Reading an antibody interface with regX3

The target is the bacterial sensory transduction protein regX3, possibly just one domain of it, and the binder is an antibody Fv with a heavy chain (HC) and a light chain (LC). Every structure and outcome here is a computed prediction, untested by experiment.

Target sequence: MRRSWVEGWGLEQMPEKKRRVLECGWICADLDAYEITVKGEPVRVYLREFEILVLLLRNPNRVLRREEIIAAIWGDEGAVEERTIDVHIRRLREHLGGRKGAGAAIVTVRGVGYKLDTRRCGLAPAKASWESR

Starting design: VH: DVQLQESGPSLVKPSQTLSLTCSVTGDSIALKGWSWIRKFPGNRLEYMGYVLVEDVSLYNPSLKSRISITRDTSKNQYYLDLNSVTTEDTATYYCANFGLSYWGQGTLVTVSA VL: DIVLTQSPATLSVTPGNSVSLSCRASQSVENTLHWYQQKSHESPRLLIKYASTLHSGIPSRFSGSGSGTDFTLSINSVETEDFGMYFCQQDNTFPQTFGGGTKLEIK

This is the structural model for those sequences.
């Protein structure tokens, strides 16, 4: 597996402070603060969902198999079924703003698992369109 | 079966860095998460943090960026570094797997001048 | 942080009697609450995962119940080997936290 991070993808480089941040477009996970923001706004997630998002952010555009996610997050000791991952992914997508928000960046690969699609991480909002309702 | 064992100093002076090693046998650390926990005098347990795959570590914010958890998969070991210790860091330190079903024996670290 | 409050702090019991230990969370942890036993000079031992699932090798006299904010560990017919500290732990919300413990001691 390639461990290098492309500048501007996966890590935000902070001079002098060495902040540990994983990013994809609008999605930002601060590993030191245990915080997720979308477009700079805090997003509340549960522990397992934070861990899944971090795993996806470390592996952009790579399909993570359900068994890989289970091993990384729960180890091989639990009786954790693969459907448990699907529940957590659904909750994570909802907390990221659902299908119209950053949750769309998490793509289902049927029969295999999930991937973070970097082309879907940073959708710029239409200028002032929500103001004209 | 999986066994974990802590090693490191039992006495550390204030302002120094506490450094501990957890040696794991019976399983590979490469594809799993591994934790550090400590127990203070008075039986209070604190989850300090853990290292996930891809060398991503998550830390309890209570430790104010003083903590580092790293690993060396070629030695099947992972490590705790706690900087700038004070007497309040006196505790028994445990390594454990992510699910907290396997624990090391614990090592008492005293921080004293 | 989620605060886990265990009560009572100390419970004195004669072997053979049954006891219940309480753990209350400051906000819902769903079912992601786990129970550990720690005897003097030993490492913690996992007893119950996910509120009610008995860990492999743990005697069936131990059981757990509850969800959300209120959880109970029950020990049916306490044996002399059961004396020690009992802790609850949640990992629903980061950081993971432990309760303050209940000491089970011989009456």
């Amino acid at each position: 597996m390639r461990r290098s991070w492309v500048e501007g993808w996966g890590l935000e480089q902070m001079p002098e402070k060495k902040r540990r941040v994983l990013e994809c477009g609008w999605i930002c996970a601060d590993l030191d603060a245990y915080e997720i923001t979308v477009k700079g706004e805090p997003v509340r997630v549960y522990l397992r969902e934070f861990e899944i998002l971090v795993l996806l952010l470390r592996n952009p555009n790579r399909v993570l198999r359900r068994e890989e996610i289970i091993a990384a997050i729960w180890g091989d000791e639990g009786a954790v079924e693969e459907r448990t991952i699907d529940v957590h992914i659904r909750r994570l997508r909802e907390h990221l703003g659902g299908r119209k928000g950053a949750g769309a960046a998490i793509v289902t690969v049927r029969g295999v698992g999930y991937k973070l699609d970097t082309r879907r991480c940073g959708l710029a909002p239409a200028k002032a369109s929500w103001e004209s309702r | 079966d999986v066994q974990l064992q802590e090693s490191g100093p039992s006495l550390v002076k204030p302002s120094q860095t506490l450094s501990l090693t957890c040696s794991v046998t019976g399983d590979s650390i490469a594809l799993k998460g591994w934790s550090w926990i400590r127990k203070f005098p008075g039986n209070r347990l604190e989850y300090m943090g853990y290292v996930l795959v891809e060398d991503v570590s998550l830390y309890n914010p209570s430790l104010k960026s003083r903590i580092s958890i790293t690993r060396d998969t070629s030695k099947n070991q992972y490590y705790l570094d706690l900087n700038s210790v004070t007497t309040e860091d006196t505790a028994t330190y445990y390594c454990a797997n992510f699910g907290l079903s396997y624990w090391g024996q614990g090592t008492l670290v005293t921080v004293s001048a | 942080d989620i605060v886990l409050t265990q009560s009572p702090a100390t419970l004195s019991v004669t072997p053979g009697n049954s006891v219940s230990l309480s753990c209350r969370a400051s906000q819902s942890v769903e079912n992601t609450l786990h129970w550990y036993q720690q005897k003097s000079h030993e490492s913690p031992r996992l007893l119950i995962k996910y509120a009610s699932t008995l860990h492999s090798g743990i005697p069936s006299r131990f059981s757990g119940s509850g969800s959300g904010t209120d959880f109970t560990l029950s020990i049916n017919s306490v044996e002399t080997e059961d004396f020690g500290m009992y802790f609850c732990q949640q990992d629903n919300t980061f950081p993971q936290t432990f309760g303050g413990g209940t000491k089970l001691e011989i009456k």

Numbering runs sequentially along each chain rather than by an antibody scheme, and residues without HC or LC belong to the target. At the start, CDR-H2 lies against the helix carrying Glu51, Val54 and Arg58, with HC Tyr50 hydrogen bonded to Glu51. In CDR-H3, HC Phe98 rests on Arg48, Glu51, Ile73 and Trp74. CDR-L3 covers Tyr34, Tyr46 and Leu47. Salt bridges join LC Asp91 to Arg48, LC Glu30 to Arg91, and HC Lys32 to Asp76. Each round is compared with the reference, meaning the best design so far.

Round 1 puts glycine in place of HC Val53, in CDR-H2, and binding is presumably much reduced. The valine only grazes Leu55, yet without it no reliable pose emerges. So light a contact does not explain the loss; perhaps the branched side chain holds the loop in a shape that flexible glycine cannot maintain. The starting design remains the reference.

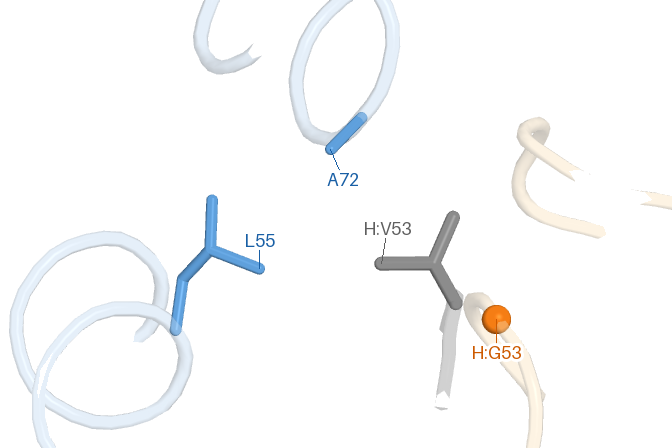
Glycine in place of HC Val53, laid onto the earlier pose near Leu55 and Ala72, with the old side chain gray, the new residue orange and the target blue. Only one of the repeated predictions is pictured each time, with dashes for its possible hydrogen bonds; only those that persist from model to model count as bonds in the text.

Round 2 tries tyrosine in place of HC Glu54, and the predicted effect on binding is favorable. The glutamate touches only Met1. The tyrosine lies against Leu55, Arg58 and Asn59, hydrogen bonds to Arg62, and makes a backbone hydrogen bond with Arg58. A ring with a polar tip plausibly suits this mix of greasy and polar surface. The pose also shifts: HC Asn97 meets Asp76 as HC Lys32 stops packing there, and LC Lys49 reaches Glu77. This becomes the reference.

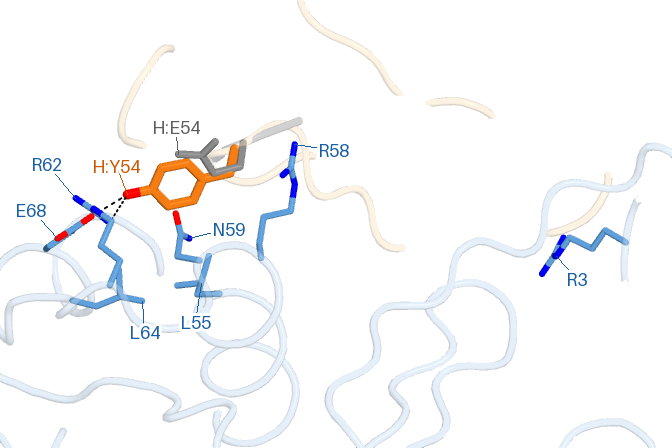
Tyrosine in place of HC Glu54, with Leu55, Arg58, Asn59 and Arg62.

In round 3, glycine in place of HC Leu31, in CDR-H1, is predicted to be neutral for binding. Both residues merely brush Ala71 and Ala72, so the leucine seems to contribute little. HC Asn97 loses its packing on Asp76 at no evident cost, and the reference stands.

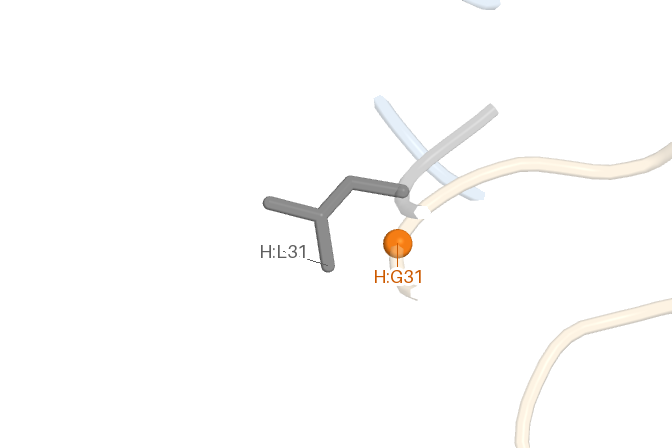
Glycine in place of HC Leu31, with no target residue close enough to draw.

In round 4, tryptophan in place of HC Tyr50 is expected to weaken the complex. The larger ring still packs on Glu51 and hydrogen bonds to it, and it adds contact with Leu47. Elsewhere, however, HC Asn97 lets go of Asp76, and LC Tyr50 loses a hydrogen bond to Glu77. The added bulk may disturb the fit along that target loop. Tyrosine stays.

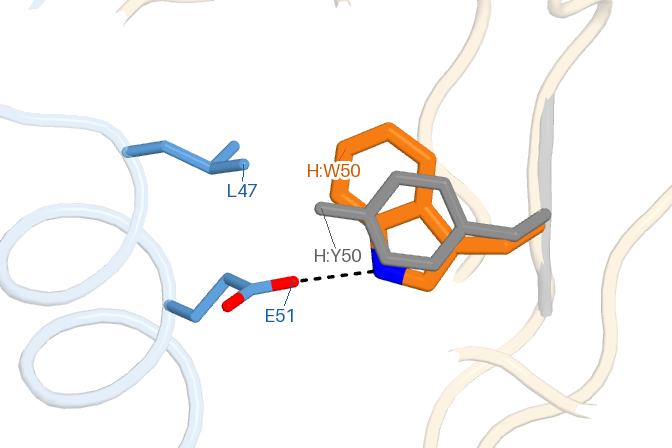
Tryptophan in place of HC Tyr50, with Leu47 and Glu51.

Round 5 brings glutamine in place of HC Val53, and binding is presumably reduced. In the current pose valine sits on Ala72, and so does glutamine, so the contacts offer no explanation. Taken with the glycine result, this suggests a preference for a compact, branched, nonpolar side chain. Valine is retained.

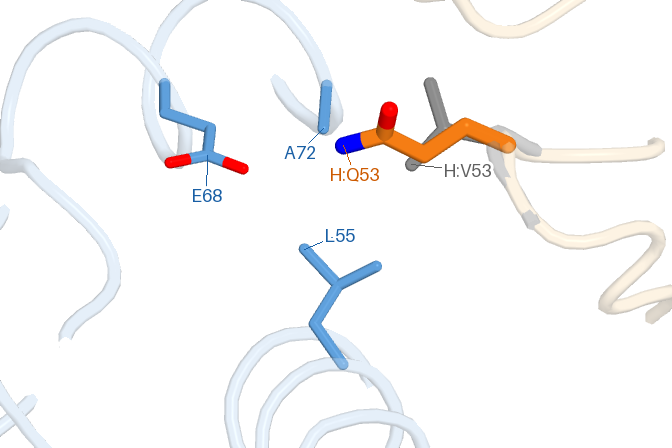
Glutamine in place of HC Val53, with Leu55, Glu68 and Ala72.

Round 6 tests methionine in place of HC Leu31, and the modelled effect on binding is neutral. Like leucine and glycine, it hardly reaches Ala71 and Ala72. This peripheral position appears indifferent to side chain size, and the swap is not kept.

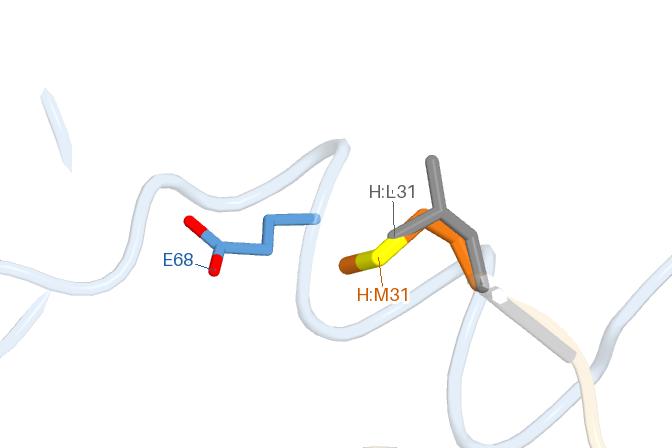
Methionine in place of HC Leu31, near Glu68.

In round 7, histidine in place of LC Asn92, in CDR-L3, is predicted to make little difference to binding. Either side chain leans on Tyr46, and the main chain hydrogen bond with Leu47 persists. Such a bond needs no particular side chain, which may explain the tolerance. The reference is unchanged.

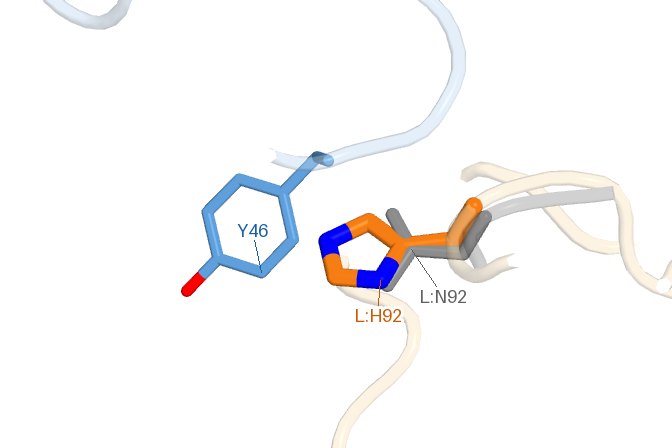
Histidine in place of LC Asn92, beside Tyr46.

Round 8 combines glutamate in place of HC Tyr54, aspartate in place of HC Phe98 and histidine in place of HC Gly99, and is expected to leave the complex about as strong. The glutamate finds no lasting contact. The aspartate gives up the ring's packing on Arg48 and Ile73, only skimming Ala72 and Ile73. But where glycine scarcely met Glu77, histidine lies against Trp74 and Glu77 and hydrogen bonds to Arg48 and the Ile73 backbone. The pose shifts, and gains may offset losses, though the three effects cannot be separated. None is carried forward.

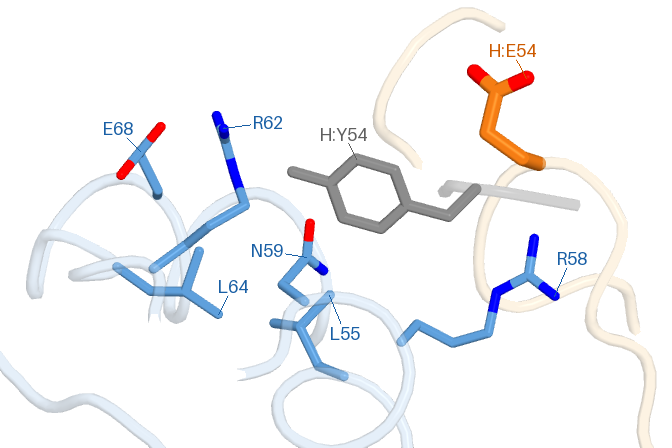
Glutamate in place of HC Tyr54, one of this round's swaps, with Leu55, Arg58, Asn59 and Arg62.

Round 9 places valine in place of LC Phe94, in CDR-L3, and binding is presumably enhanced. Valine touches the same Tyr34 and Leu47 as phenylalanine. The gains lie next door: HC Leu58 and HC Pro61 now pack on Tyr34, and HC Tyr59 bonds to it through the backbone. The smaller side chain probably lets the heavy chain close around this strand residue. Although HC Asn97 leaves Asp76 and LC Lys49 leaves Glu77, this is the new reference.

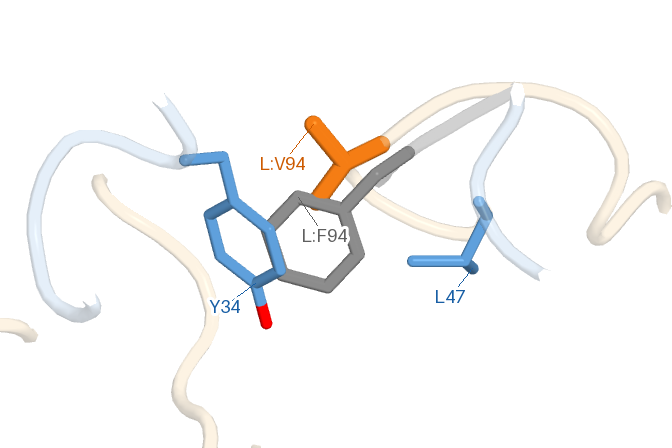
Valine in place of LC Phe94, with Tyr34 and Leu47.

Round 10 joins tyrosine in place of HC Leu52, isoleucine in place of HC Leu58 and tryptophan in place of LC Asp91, and the computed effect on binding is strongly detrimental. Beforehand, HC Leu52 just brushes Ala72, HC Leu58 nestles against the target's Leu31, Tyr34 and Phe50, and LC Asp91 pairs with Arg48. Afterward, no dependable pose is found. Crowding and the loss of a charge partner for Arg48 are both plausible causes, but no single swap can be blamed. All are dropped.

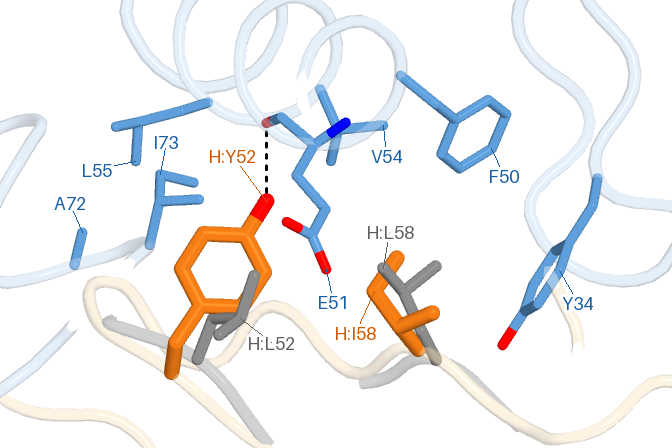
Isoleucine in place of HC Leu58 and tyrosine in place of HC Leu52, with Tyr34, Phe50, Leu55, Ala72 and Ile73.

In round 11, glycine in place of HC Leu31, glycine in place of HC Phe98 and histidine in place of LC Asn92 are together predicted to benefit binding. HC Gly31 and LC His92 keep their predecessors' contacts. HC Gly98 trades the ring's packing on Ile73 and Trp74 for a main chain hydrogen bond with Trp74. HC Lys32 gains Ala71, Gly75 and a salt bridge to Glu77, while HC Tyr54 loses bonds to Arg58 and Glu68, and HC Val56 leaves Val54. Removing the ring may let the backbones approach, but that swap is never tested alone, and the other two were neutral only on an earlier reference. All three enter the reference.

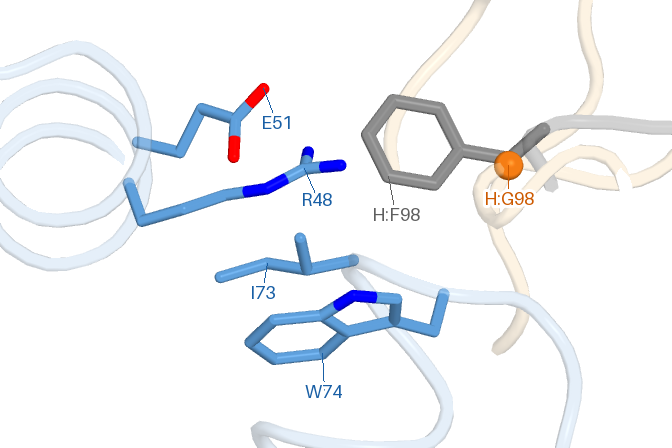
Glycine in place of HC Phe98, with Arg48, Glu51, Ile73 and Trp74.

In round 12, isoleucine in place of HC Val56, in CDR-H2, is expected to leave the strength of the complex unchanged. The extra carbon reaches Val54 while contact with Arg58 remains. HC Gly31 gains a main chain bond with Ala72, and HC Lys64 parts from Asp32. Either branched residue seems to fit, and valine stays.

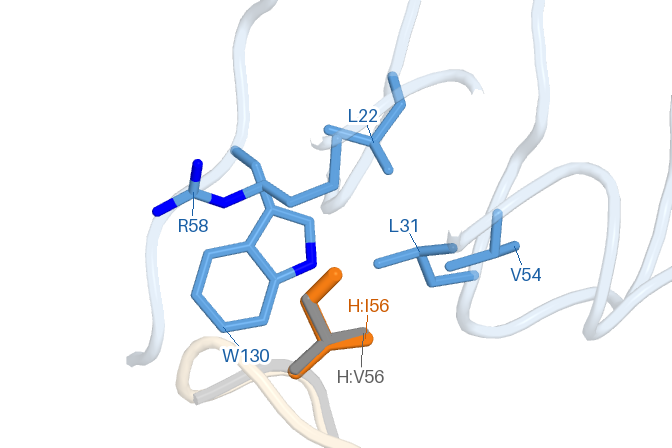
Isoleucine in place of HC Val56, with the target's Leu31, Val54 and Arg58.

With aspartate in place of LC Thr93 in round 13, binding is presumably maintained. Threonine only grazes Leu47, whereas aspartate forms a salt bridge with Arg44 and rests on Tyr46. Meanwhile LC Val94 loses Leu47. That loss, or the cost of stripping water from the charges, may cancel the gain. The swap is not adopted.

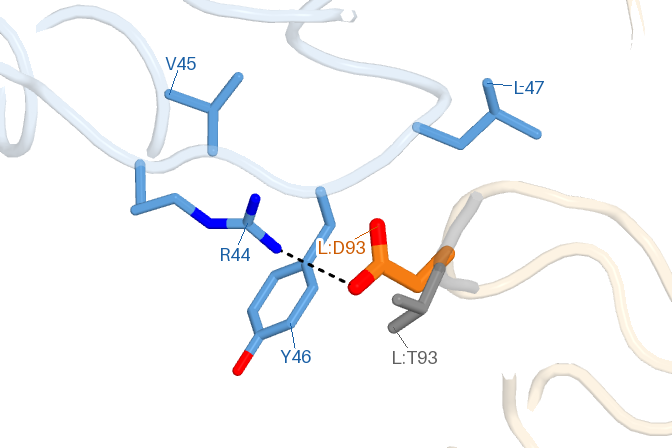
Aspartate in place of LC Thr93, with Arg44, Tyr46 and Leu47.

Round 14 uses methionine in place of HC Leu52, and the predicted effect on binding is neutral. Leucine now lies on Leu55 and Ile73, while methionine lies on Ala72. HC Tyr50 picks up Ile73, HC Tyr54 bonds to Asn59, and HC Lys64 loses Asp32. This looks like an even exchange of contacts, so leucine remains.

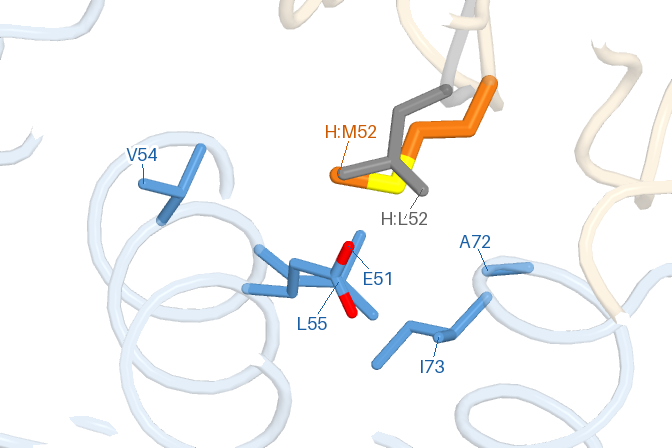
Methionine in place of HC Leu52, with Leu55, Ala72 and Ile73.

The best design is therefore that of round 11, carrying HC Gly31, HC Tyr54, HC Gly98, LC His92 and LC Val94. It is predicted to bind far better than the start, with a confidently modelled interface.

Final design: VH: DVQLQESGPSLVKPSQTLSLTCSVTGDSIAGKGWSWIRKFPGNRLEYMGYVLVYDVSLYNPSLKSRISITRDTSKNQYYLDLNSVTTEDTATYYCANGGLSYWGQGTLVTVSA VL: DIVLTQSPATLSVTPGNSVSLSCRASQSVENTLHWYQQKSHESPRLLIKYASTLHSGIPSRFSGSGSGTDFTLSINSVETEDFGMYFCQQDHTVPQTFGGGTKLEIK

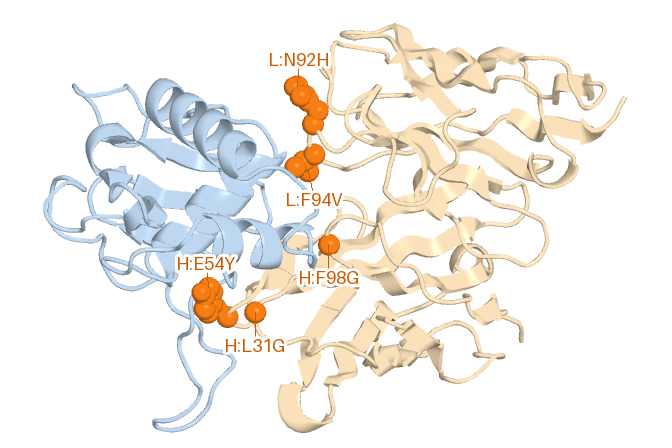
The whole final complex, with the target pale blue, the binder pale orange and side chains that differ from the start as orange spheres.

For this target, the predictions favor a CDR-H2 fitted closely to the helices: tyrosine at HC 50 to bond with Glu51, valine at HC 53 against Ala72, and tyrosine at HC 54 across Leu55, Arg58 and Asn59. Medium nonpolar side chains serve at HC 52 and HC 56. Around Tyr34, they favor a small nonpolar residue at LC 94, leaving room for HC Leu58 and its neighbors. The best model also has main chain bonds from HC Gly98 and HC Gly99 to Trp74 and from LC His92 to Leu47, acidic LC Asp91 and LC Glu30 facing Arg48 and Arg91, and basic HC Lys32 facing Glu77. HC 31, LC 92 and LC 93 tolerate the alternatives tried. The predictions argue against glycine or glutamine at HC 53, tryptophan at HC 50, and the combination of HC Tyr52, HC Ile58 and LC Trp91.